# Designing a nanobody against an ArnR1-like winged helix-turn-helix domain-containing protein

Target sequence: MDWDKYGFVSASKYRKKVVLALQKKPKTPKEIEEEVGYHLSHVSNTLGELSDEGIVRCLTEKRSKGRVYGLTKLGEEIAQQLVK

Starting nanobody, numbered sequentially along the chain: QVQLVESGGGSVQAGGSLRLSCAASGKISDDYIYGWFRQAPGKEREGVAALLSWSGSTYYADSVKGRFTVSLDNAKNTVYLQMNSLKPEDTALYYCAADDTSRDGGSGLDDAEYWGQGTQVTVSA

Here is the predicted structure of the unmutated complex.
């Protein structure tokens, strides 16, 4: 477990909710917005932060519309720790 | 290093089936996301399917959902793409990609570090 990255996620309610939403399956930012209720721009910014830290990955081509994100193995480990 | 070798491409009539294989060799771990991409002449490369090796979770493009199935045989380190109910629109060069999610950088699967050479799928009307 990378406890620094765990701390990064757990320190933000936005990052926690986005990580947990992706635990079930890969999702678009819009699907995440519909599940967690945060504004789409906040969801997108949060995904960017998580991606920069290696917690999520874009699974589709980089072009714009409806990019799908999934948890990395690190992201899955963090999600599992969050729910303990 | 990881090497990816695709096989199973070919010509088939509409409504037919093909199974693509992507044999992975080298340093393999459970940190990888595997993907299938395709590129038709004159079009941009598009993601077809992805598989998260640690959880078995999958993603499919809407254009192939319900017709294509991605799977992983961990014992053989081989990723498969089962393609059913093929359409002429599925004609493309199909690539396997492997993304080591432990590496630095927030890149996506479409700029993964490892790619196969591609295998041609041609679907005639």
């Amino acid at each position: 477990m990378d406890w620094d990255k765990y701390g990064f996620v757990s320190a933000s309610k936005y990052r926690k909710k986005v990580v947990l939403a992706l635990q079930k399956k890969p999702k678009t930012p819009k699907e995440i917005e519909e599940e967690v209720g945060y504004h789409l721009s906040h969801v997108s910014n949060t995904l960017g932060e998580l991606s920069d830290e290696g917690i999520v990955r874009c699974l589709t081509e980089k072009r714009s519309k409806g990019r799908v994100y999934g948890l990395t193995k690190l992201g899955e480990e963090i999600a599992q720790q969050l729910v303990k | 290093q990881v090497q990816l070798v695709e096989s199973g491409g070919g010509s088939v009539q509409a409504g037919g089936s093909l199974r693509l294989s992507c044999a992975a060799s080298g340093k393999i771990s459970d940190d990888y996301i595997y993907g299938w991409f395709r590129q038709a002449p004159g079009k941009e490369r598009e993601g077809v399917a992805a598989l998260l090796s640690w959880s078995g979770s999958t993603y499919y493009a809407d254009s192939v959902k319900g017709r294509f199935t991605v799977s992983l045989d961990n014992a053989k380190n081989t990723v498969y793409l089962q393609m059913n109910s093929l359409k002429p629109e599925d004609t493309a060069l199909y690539y396997c990609a492997a993304d080591d999610t432990s590496r630095d950088g927030g890149s996506g699967l479409d700029d993964a570090e490892y790619w196969g050479q591609g295998t041609q799928v041609t679907v005639s009307a």

All structures and binding effects described here are computed, and none has been measured.

## Step 1

The binder's Ile33 rests against target Arg57 and Leu59, while its Gly105 has no lasting contact. Hypothetically, would p.Ile33Pro with p.Gly105Ser make binding worse or better?

Far worse, by prediction, so the starting design remains the template (the best design so far). No reliable complex emerges. Proline may distort CDR1, but either substitution could be responsible.

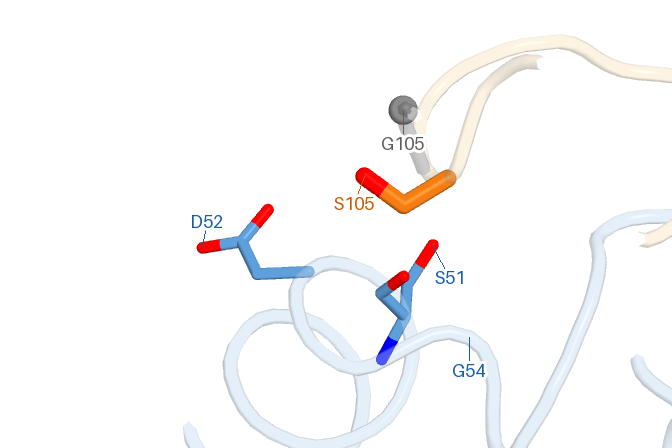
p.Gly105Ser near target Ser51, Asp52 and Gly54, with old side chains gray, new ones orange and target residues blue. The close-ups each come from a single predicted structure, whose polar contacts are dashed; the text goes by what most predictions agree on, which may be fewer bonds.

## Step 2

Binder Tyr59 lies against target Thr60 and Val68; binder Leu109 touches target Leu59 and pairs backbones with Cys58. Does p.Tyr59Asn with p.Leu109Met bind more tightly or more loosely than the template?

Much more loosely, the prediction says, and both are dropped. The binder cannot be placed with confidence. Losing the aromatic ring is a plausible cause, though methionine may contribute.

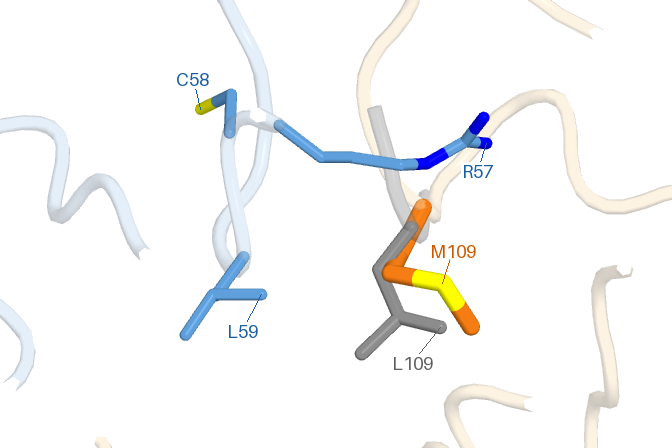
p.Leu109Met with target Arg57, Cys58 and Leu59.

## Step 3

Binder Ser57 only grazes target Pro26. How does p.Ser57Leu rate?

Beneficial, by prediction, and it joins the template. Leu57 packs against target Lys24 and Pro26, probably because its longer, nonpolar side chain reaches carbon surface that serine leaves uncovered. Binder Asp110 gains a salt bridge to target Lys62, while binder Glu44 loses its bridge to target Arg63.

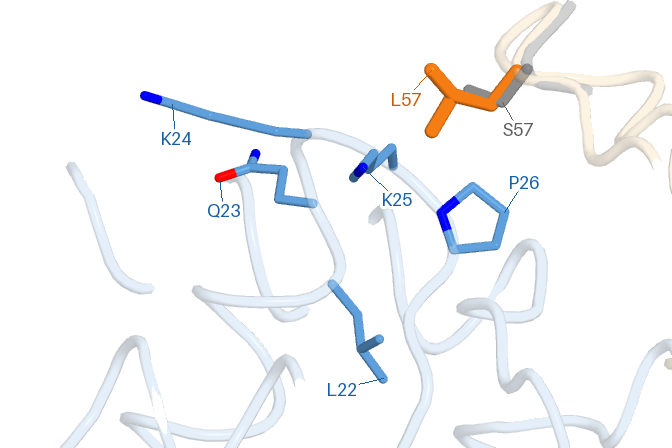
p.Ser57Leu beside target residues Leu22 through Pro26.

## Step 4

Binder Gly106 hydrogen-bonds through its backbone to target Arg57. What happens to binding with p.Gly106Gln?

Predicted binding deteriorates, and glycine stays. Gln106 hydrogen-bonds to target Asp52 and binder Ser107 takes over the Arg57 bond, but Ser107's hydrogen bond and Asp110's salt bridge to target Lys62 disappear. The CDR3 rearrangement seems to cost more than it gains.

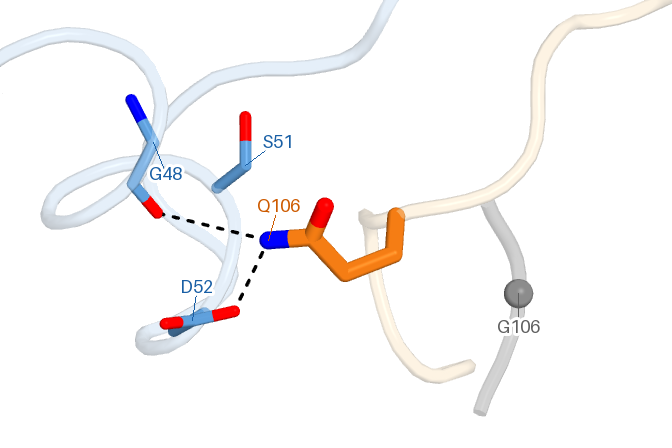
p.Gly106Gln near target Gly48, Ser51 and Asp52, with the old binder overlaid on the new pose.

## Step 5

Binder Asp110 touches target Glu61 and holds Lys62 by a salt bridge and a hydrogen bond to its backbone. What does p.Asp110Arg do to binding?

It severely impairs predicted binding and is discarded. No dependable pose results, plausibly because a bulky positive side chain now faces the lysine that aspartate attracted.

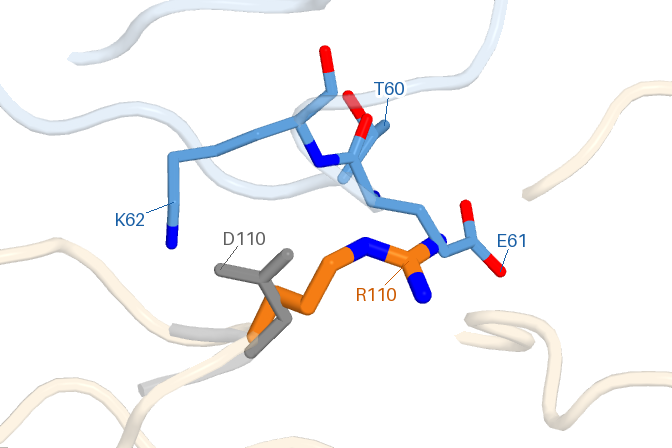
p.Asp110Arg overlaid on the earlier pose, with target Thr60, Glu61 and Lys62.

## Step 6

Binder Trp54 covers target Thr72, Lys73 and Glu76, and binder Ser107 hydrogen-bonds to target Lys62. Is complex formation favored or disfavored by p.Trp54Tyr with p.Ser107Tyr?

Favored, in the model, and both enter the template. Tyr54 keeps tryptophan's contacts, adds packing on target Leu71 and hydrogen-bonds to that residue's backbone. Tyr107's backbone binds target Arg57 in place of Gly106's. A ring tipped with a hydroxyl appears to suit position 54, but this step cannot divide the credit.

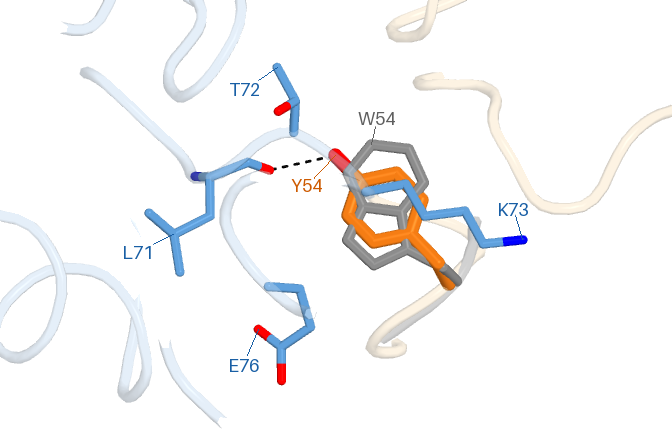
p.Trp54Tyr with target Leu71, Thr72, Lys73 and Glu76.

## Step 7

Binder Gly108 brushes target Arg57, Cys58 and Lys62, next to where binder Leu109 grips Cys58 and Leu59. Would p.Gly108Lys with p.Leu109Ala make binding worse or better?

Worse, as computed, so neither is kept. Lys108 finds no stable partner, and Ala109 merely skims target Arg57, without leucine's packing or backbone pairing. CDR3 appears to lose its seat, though the blame cannot be divided here.

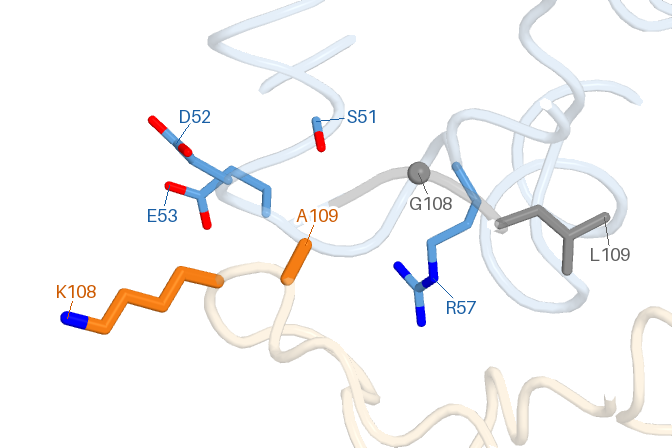
p.Gly108Lys and p.Leu109Ala near target Ser51, Asp52, Glu53 and Arg57, with the old binder overlaid on the new pose.

## Step 8

Binder Ser55 makes only slight contact with target Glu76. Does p.Ser55Lys tighten or loosen binding?

It is predicted to loosen it greatly, and serine stays. Lys55 lies against Glu76 without forming a salt bridge, while neighboring Tyr54 lets go of target Leu71. The long side chain may push the tyrosine out of position.

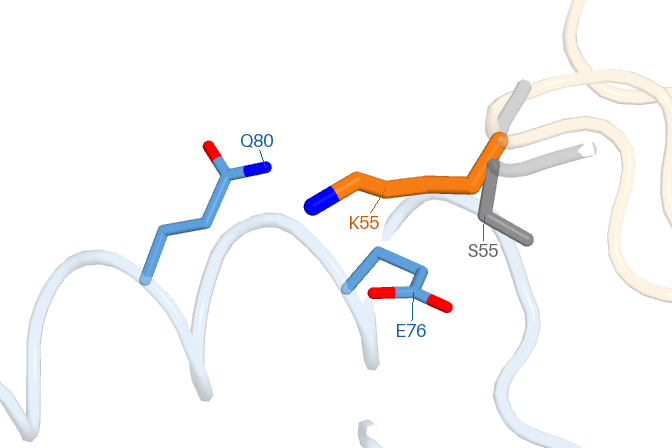
p.Ser55Lys with target Glu76 and Gln80.

## Step 9

Binder Thr101 touches target Thr72 and hydrogen-bonds to the Lys73 backbone. How does p.Thr101Ser rate?

Neutral, by prediction, so the template keeps threonine. Ser101 makes the same contacts, which suggests that the methyl group adds little.

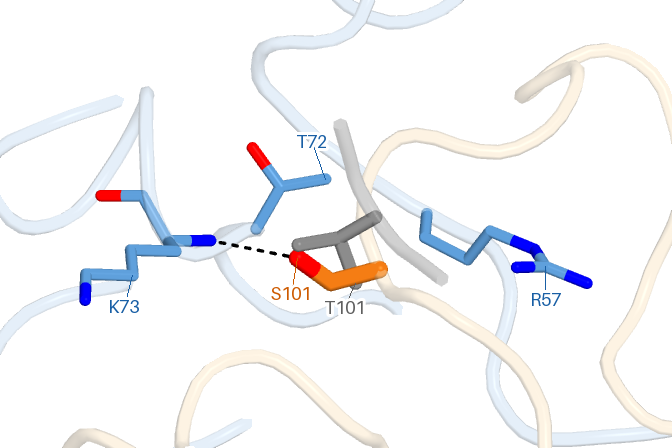
p.Thr101Ser with target Arg57, Thr72 and Lys73.

## Step 10

Binder Asp31 forms a salt bridge with target Lys73, and binder Tyr54 spans target Leu71, Thr72, Lys73 and Glu76. What happens with p.Asp31Trp and p.Tyr54Gln together?

Predicted binding deteriorates sharply, and the pair is rejected. No trustworthy complex is found. Lys73 loses an acidic partner and an aromatic neighbor at once, and either loss could matter.

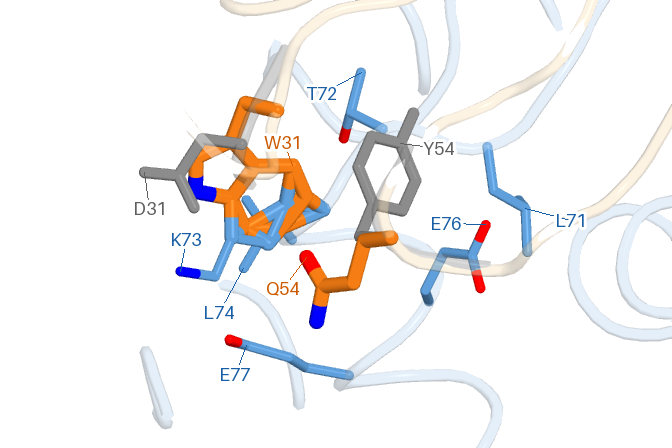
p.Asp31Trp and p.Tyr54Gln with target Leu71, Thr72, Lys73, Leu74, Glu76 and Glu77.

## Step 11

Binder Gly108 sits lightly against target Arg57, Cys58 and Lys62. What does p.Gly108Lys do on its own?

It greatly impairs predicted binding, so glycine remains. Lys108 again has no lasting contact, and several binder contacts with target Lys73 and Glu76 vanish. Lysine is probably too long or too positive for a spot flanked by basic residues. It could therefore explain the loss in step 7 without any help from Ala109.

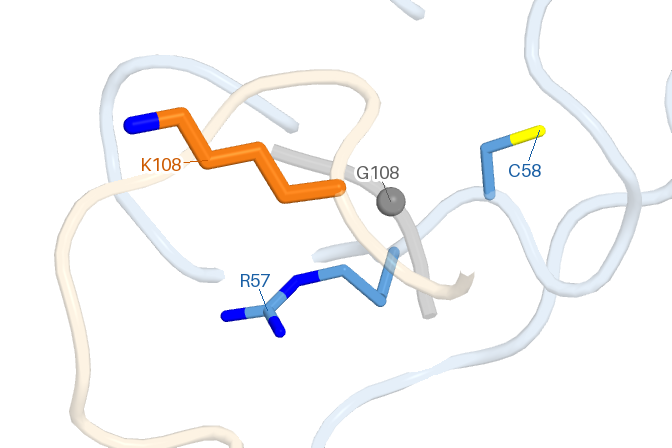
p.Gly108Lys with target Arg57 and Cys58.

## Step 12

Binder Tyr54 hydrogen-bonds to target Leu71 and lies across Thr72, Lys73 and Glu76. Is complex formation favored or disfavored by p.Tyr54Leu?

Strongly disfavored in the model, so tyrosine stays. Leu54 reaches only target Lys73, and binder Leu57 slips off target Lys24. Nonpolar character alone seems a poor replacement for the flat ring and its hydroxyl.

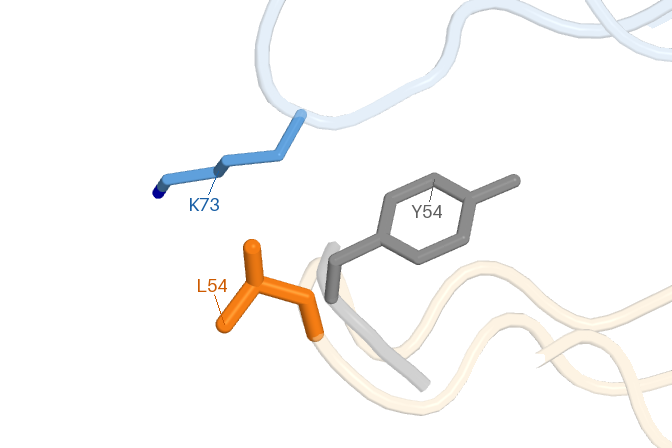
p.Tyr54Leu with target Lys73, with the old binder overlaid on the new pose.

## Step 13

Binder Tyr59 nestles against target Pro26, Thr60 and Val68. Would p.Tyr59Phe make binding worse or better?

Far worse, by prediction, and it is dropped. Phe59 touches the same residues, although binder Thr101 loses its hydrogen bond to target Lys73. The hydroxyl seems to matter, but the contacts do not show why.

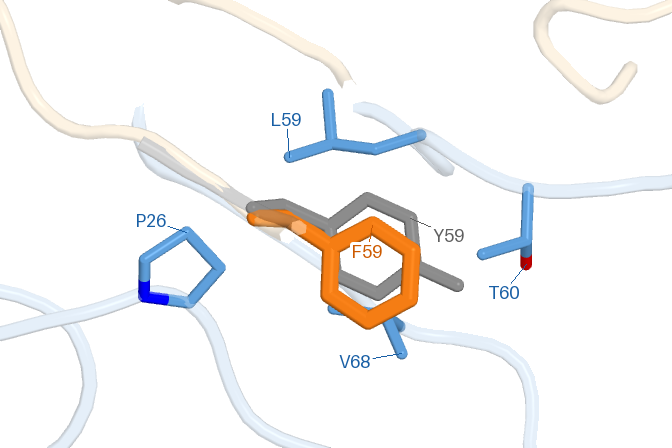
p.Tyr59Phe with target Pro26, Leu59, Thr60 and Val68.

## Step 14

Binder Ile33 contacts target Arg57 and Leu59, and binder Tyr107's backbone hydrogen-bonds to Arg57. Does p.Ile33Leu with p.Tyr107Ser bind more tightly or more loosely?

More loosely, as modeled, leaving the template unchanged. Leu33 keeps isoleucine's partners, but Ser107 gives up the Arg57 bond and only grazes target Cys58 and Arg67. Binder Tyr54 also leaves target Leu71. Tyr107 may help shape CDR3, though its role is not isolated.

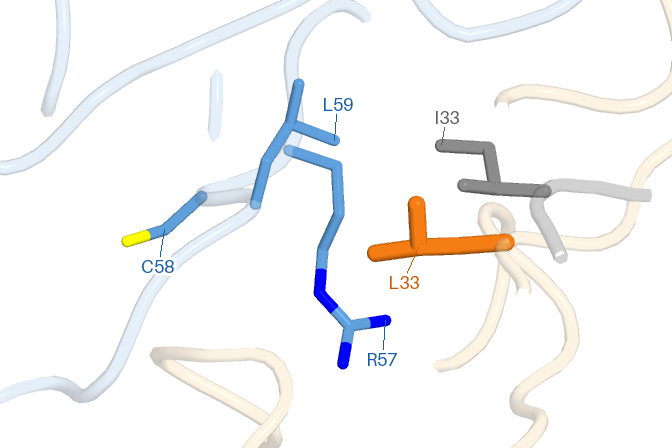
p.Ile33Leu with target Arg57, Cys58 and Leu59.

## Step 15

Binder Leu52 presses against target Leu59 and Gly70. How does p.Leu52Asn rate?

Very harmful, by prediction, so leucine stays. The model settles on no convincing pose. Asparagine is similar in size, but burying its polar amide against the target's leucine is probably costly.

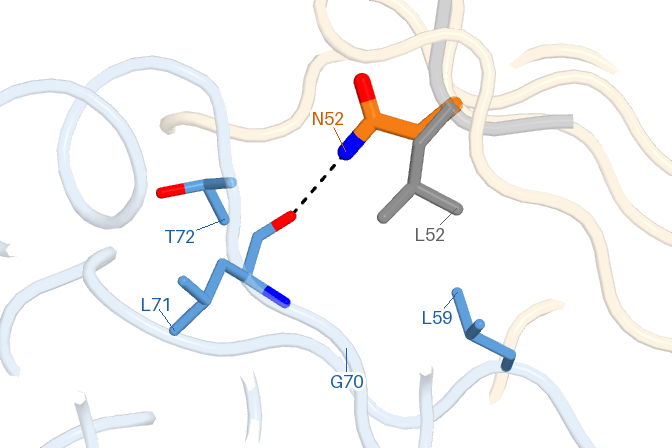
p.Leu52Asn with target Leu59, Gly70, Leu71 and Thr72.

## Step 16

Binder Gly108 has only glancing contact with target Arg57, Cys58 and Lys62. What happens to binding with p.Gly108Ser?

Predicted binding improves, and serine joins the template. Ser108 packs against target Cys58. A small, uncharged side chain apparently fills space that lysine cannot use, despite binder Arg103 moving close to the like-charged target Arg57.

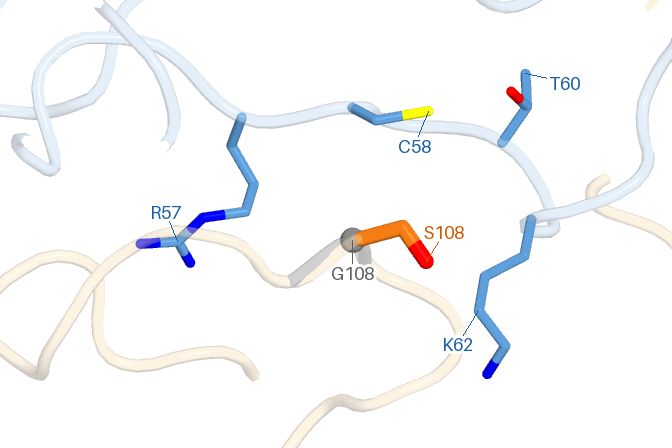
p.Gly108Ser with target Arg57, Cys58, Thr60 and Lys62.

## Step 17

Binder Tyr54 bonds to the backbone of target Leu71 and packs against Leu71, Thr72, Lys73 and Glu76. What does p.Tyr54Trp do to binding?

It heavily impairs predicted binding, and tyrosine is retained. Trp54 covers Thr72, Lys73 and Glu76 but misses Leu71. This single reversal indicates that tyrosine matters in its own right, probably by anchoring its hydroxyl on the target backbone.

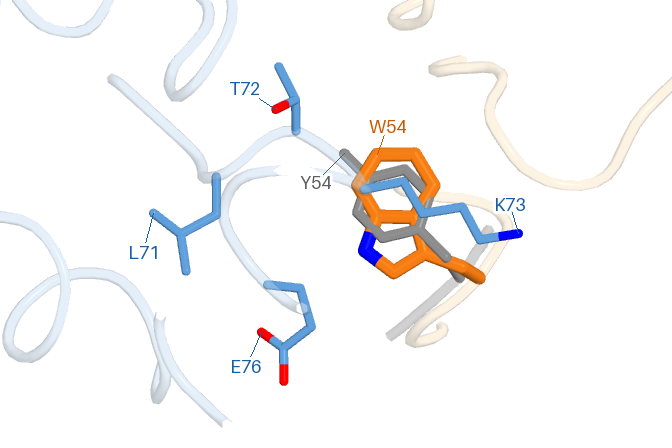
p.Tyr54Trp with target Leu71, Thr72, Lys73 and Glu76.

## The resulting design

The best design comes from step 16 and carries p.Trp54Tyr, p.Ser57Leu, p.Ser107Tyr and p.Gly108Ser. It has a confidently modeled interface and is predicted to bind far better than the starting nanobody.

Final sequence: QVQLVESGGGSVQAGGSLRLSCAASGKISDDYIYGWFRQAPGKEREGVAALLSYSGLTYYADSVKGRFTVSLDNAKNTVYLQMNSLKPEDTALYYCAADDTSRDGGYSLDDAEYWGQGTQVTVSA

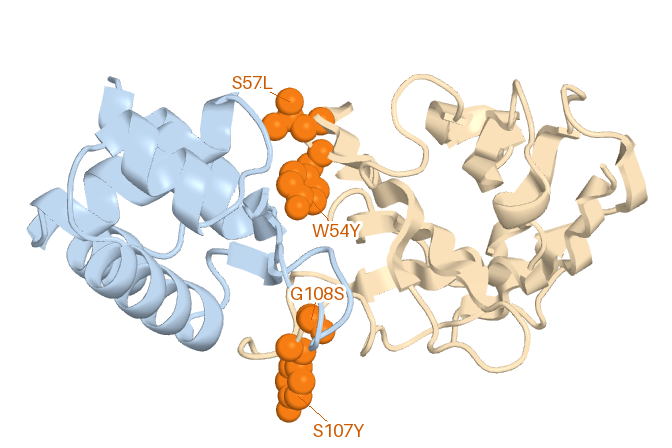
The final complex, with the target pale blue, the binder pale orange and side chains that differ from the start as orange spheres.

## What does this target want from a binder?

The predictions favor nonpolar cover for target Leu59, supplied by binder Ile33, Leu52 and Leu109, with the last also pairing backbones with target Cys58. They favor tyrosine at binder position 54 to reach target Leu71, and leucine at 57 and tyrosine at 59 around target Pro26. Tyr107 is retained, though its own contribution is uncertain.

Small side chains suit binder positions 55, 106 and 108, and either threonine or serine serves at 101. Binder aspartates meet the target's basic residues: Asp30 and Asp31 at Lys73, Asp99 at Arg57, and Asp110 and Asp111 at Lys62.

The predictions argue against lysine at binder position 55 or 108, arginine at 110, glutamine at 106 and asparagine at 52. They also disfavor replacing Tyr54 or Tyr59, even with another aromatic residue.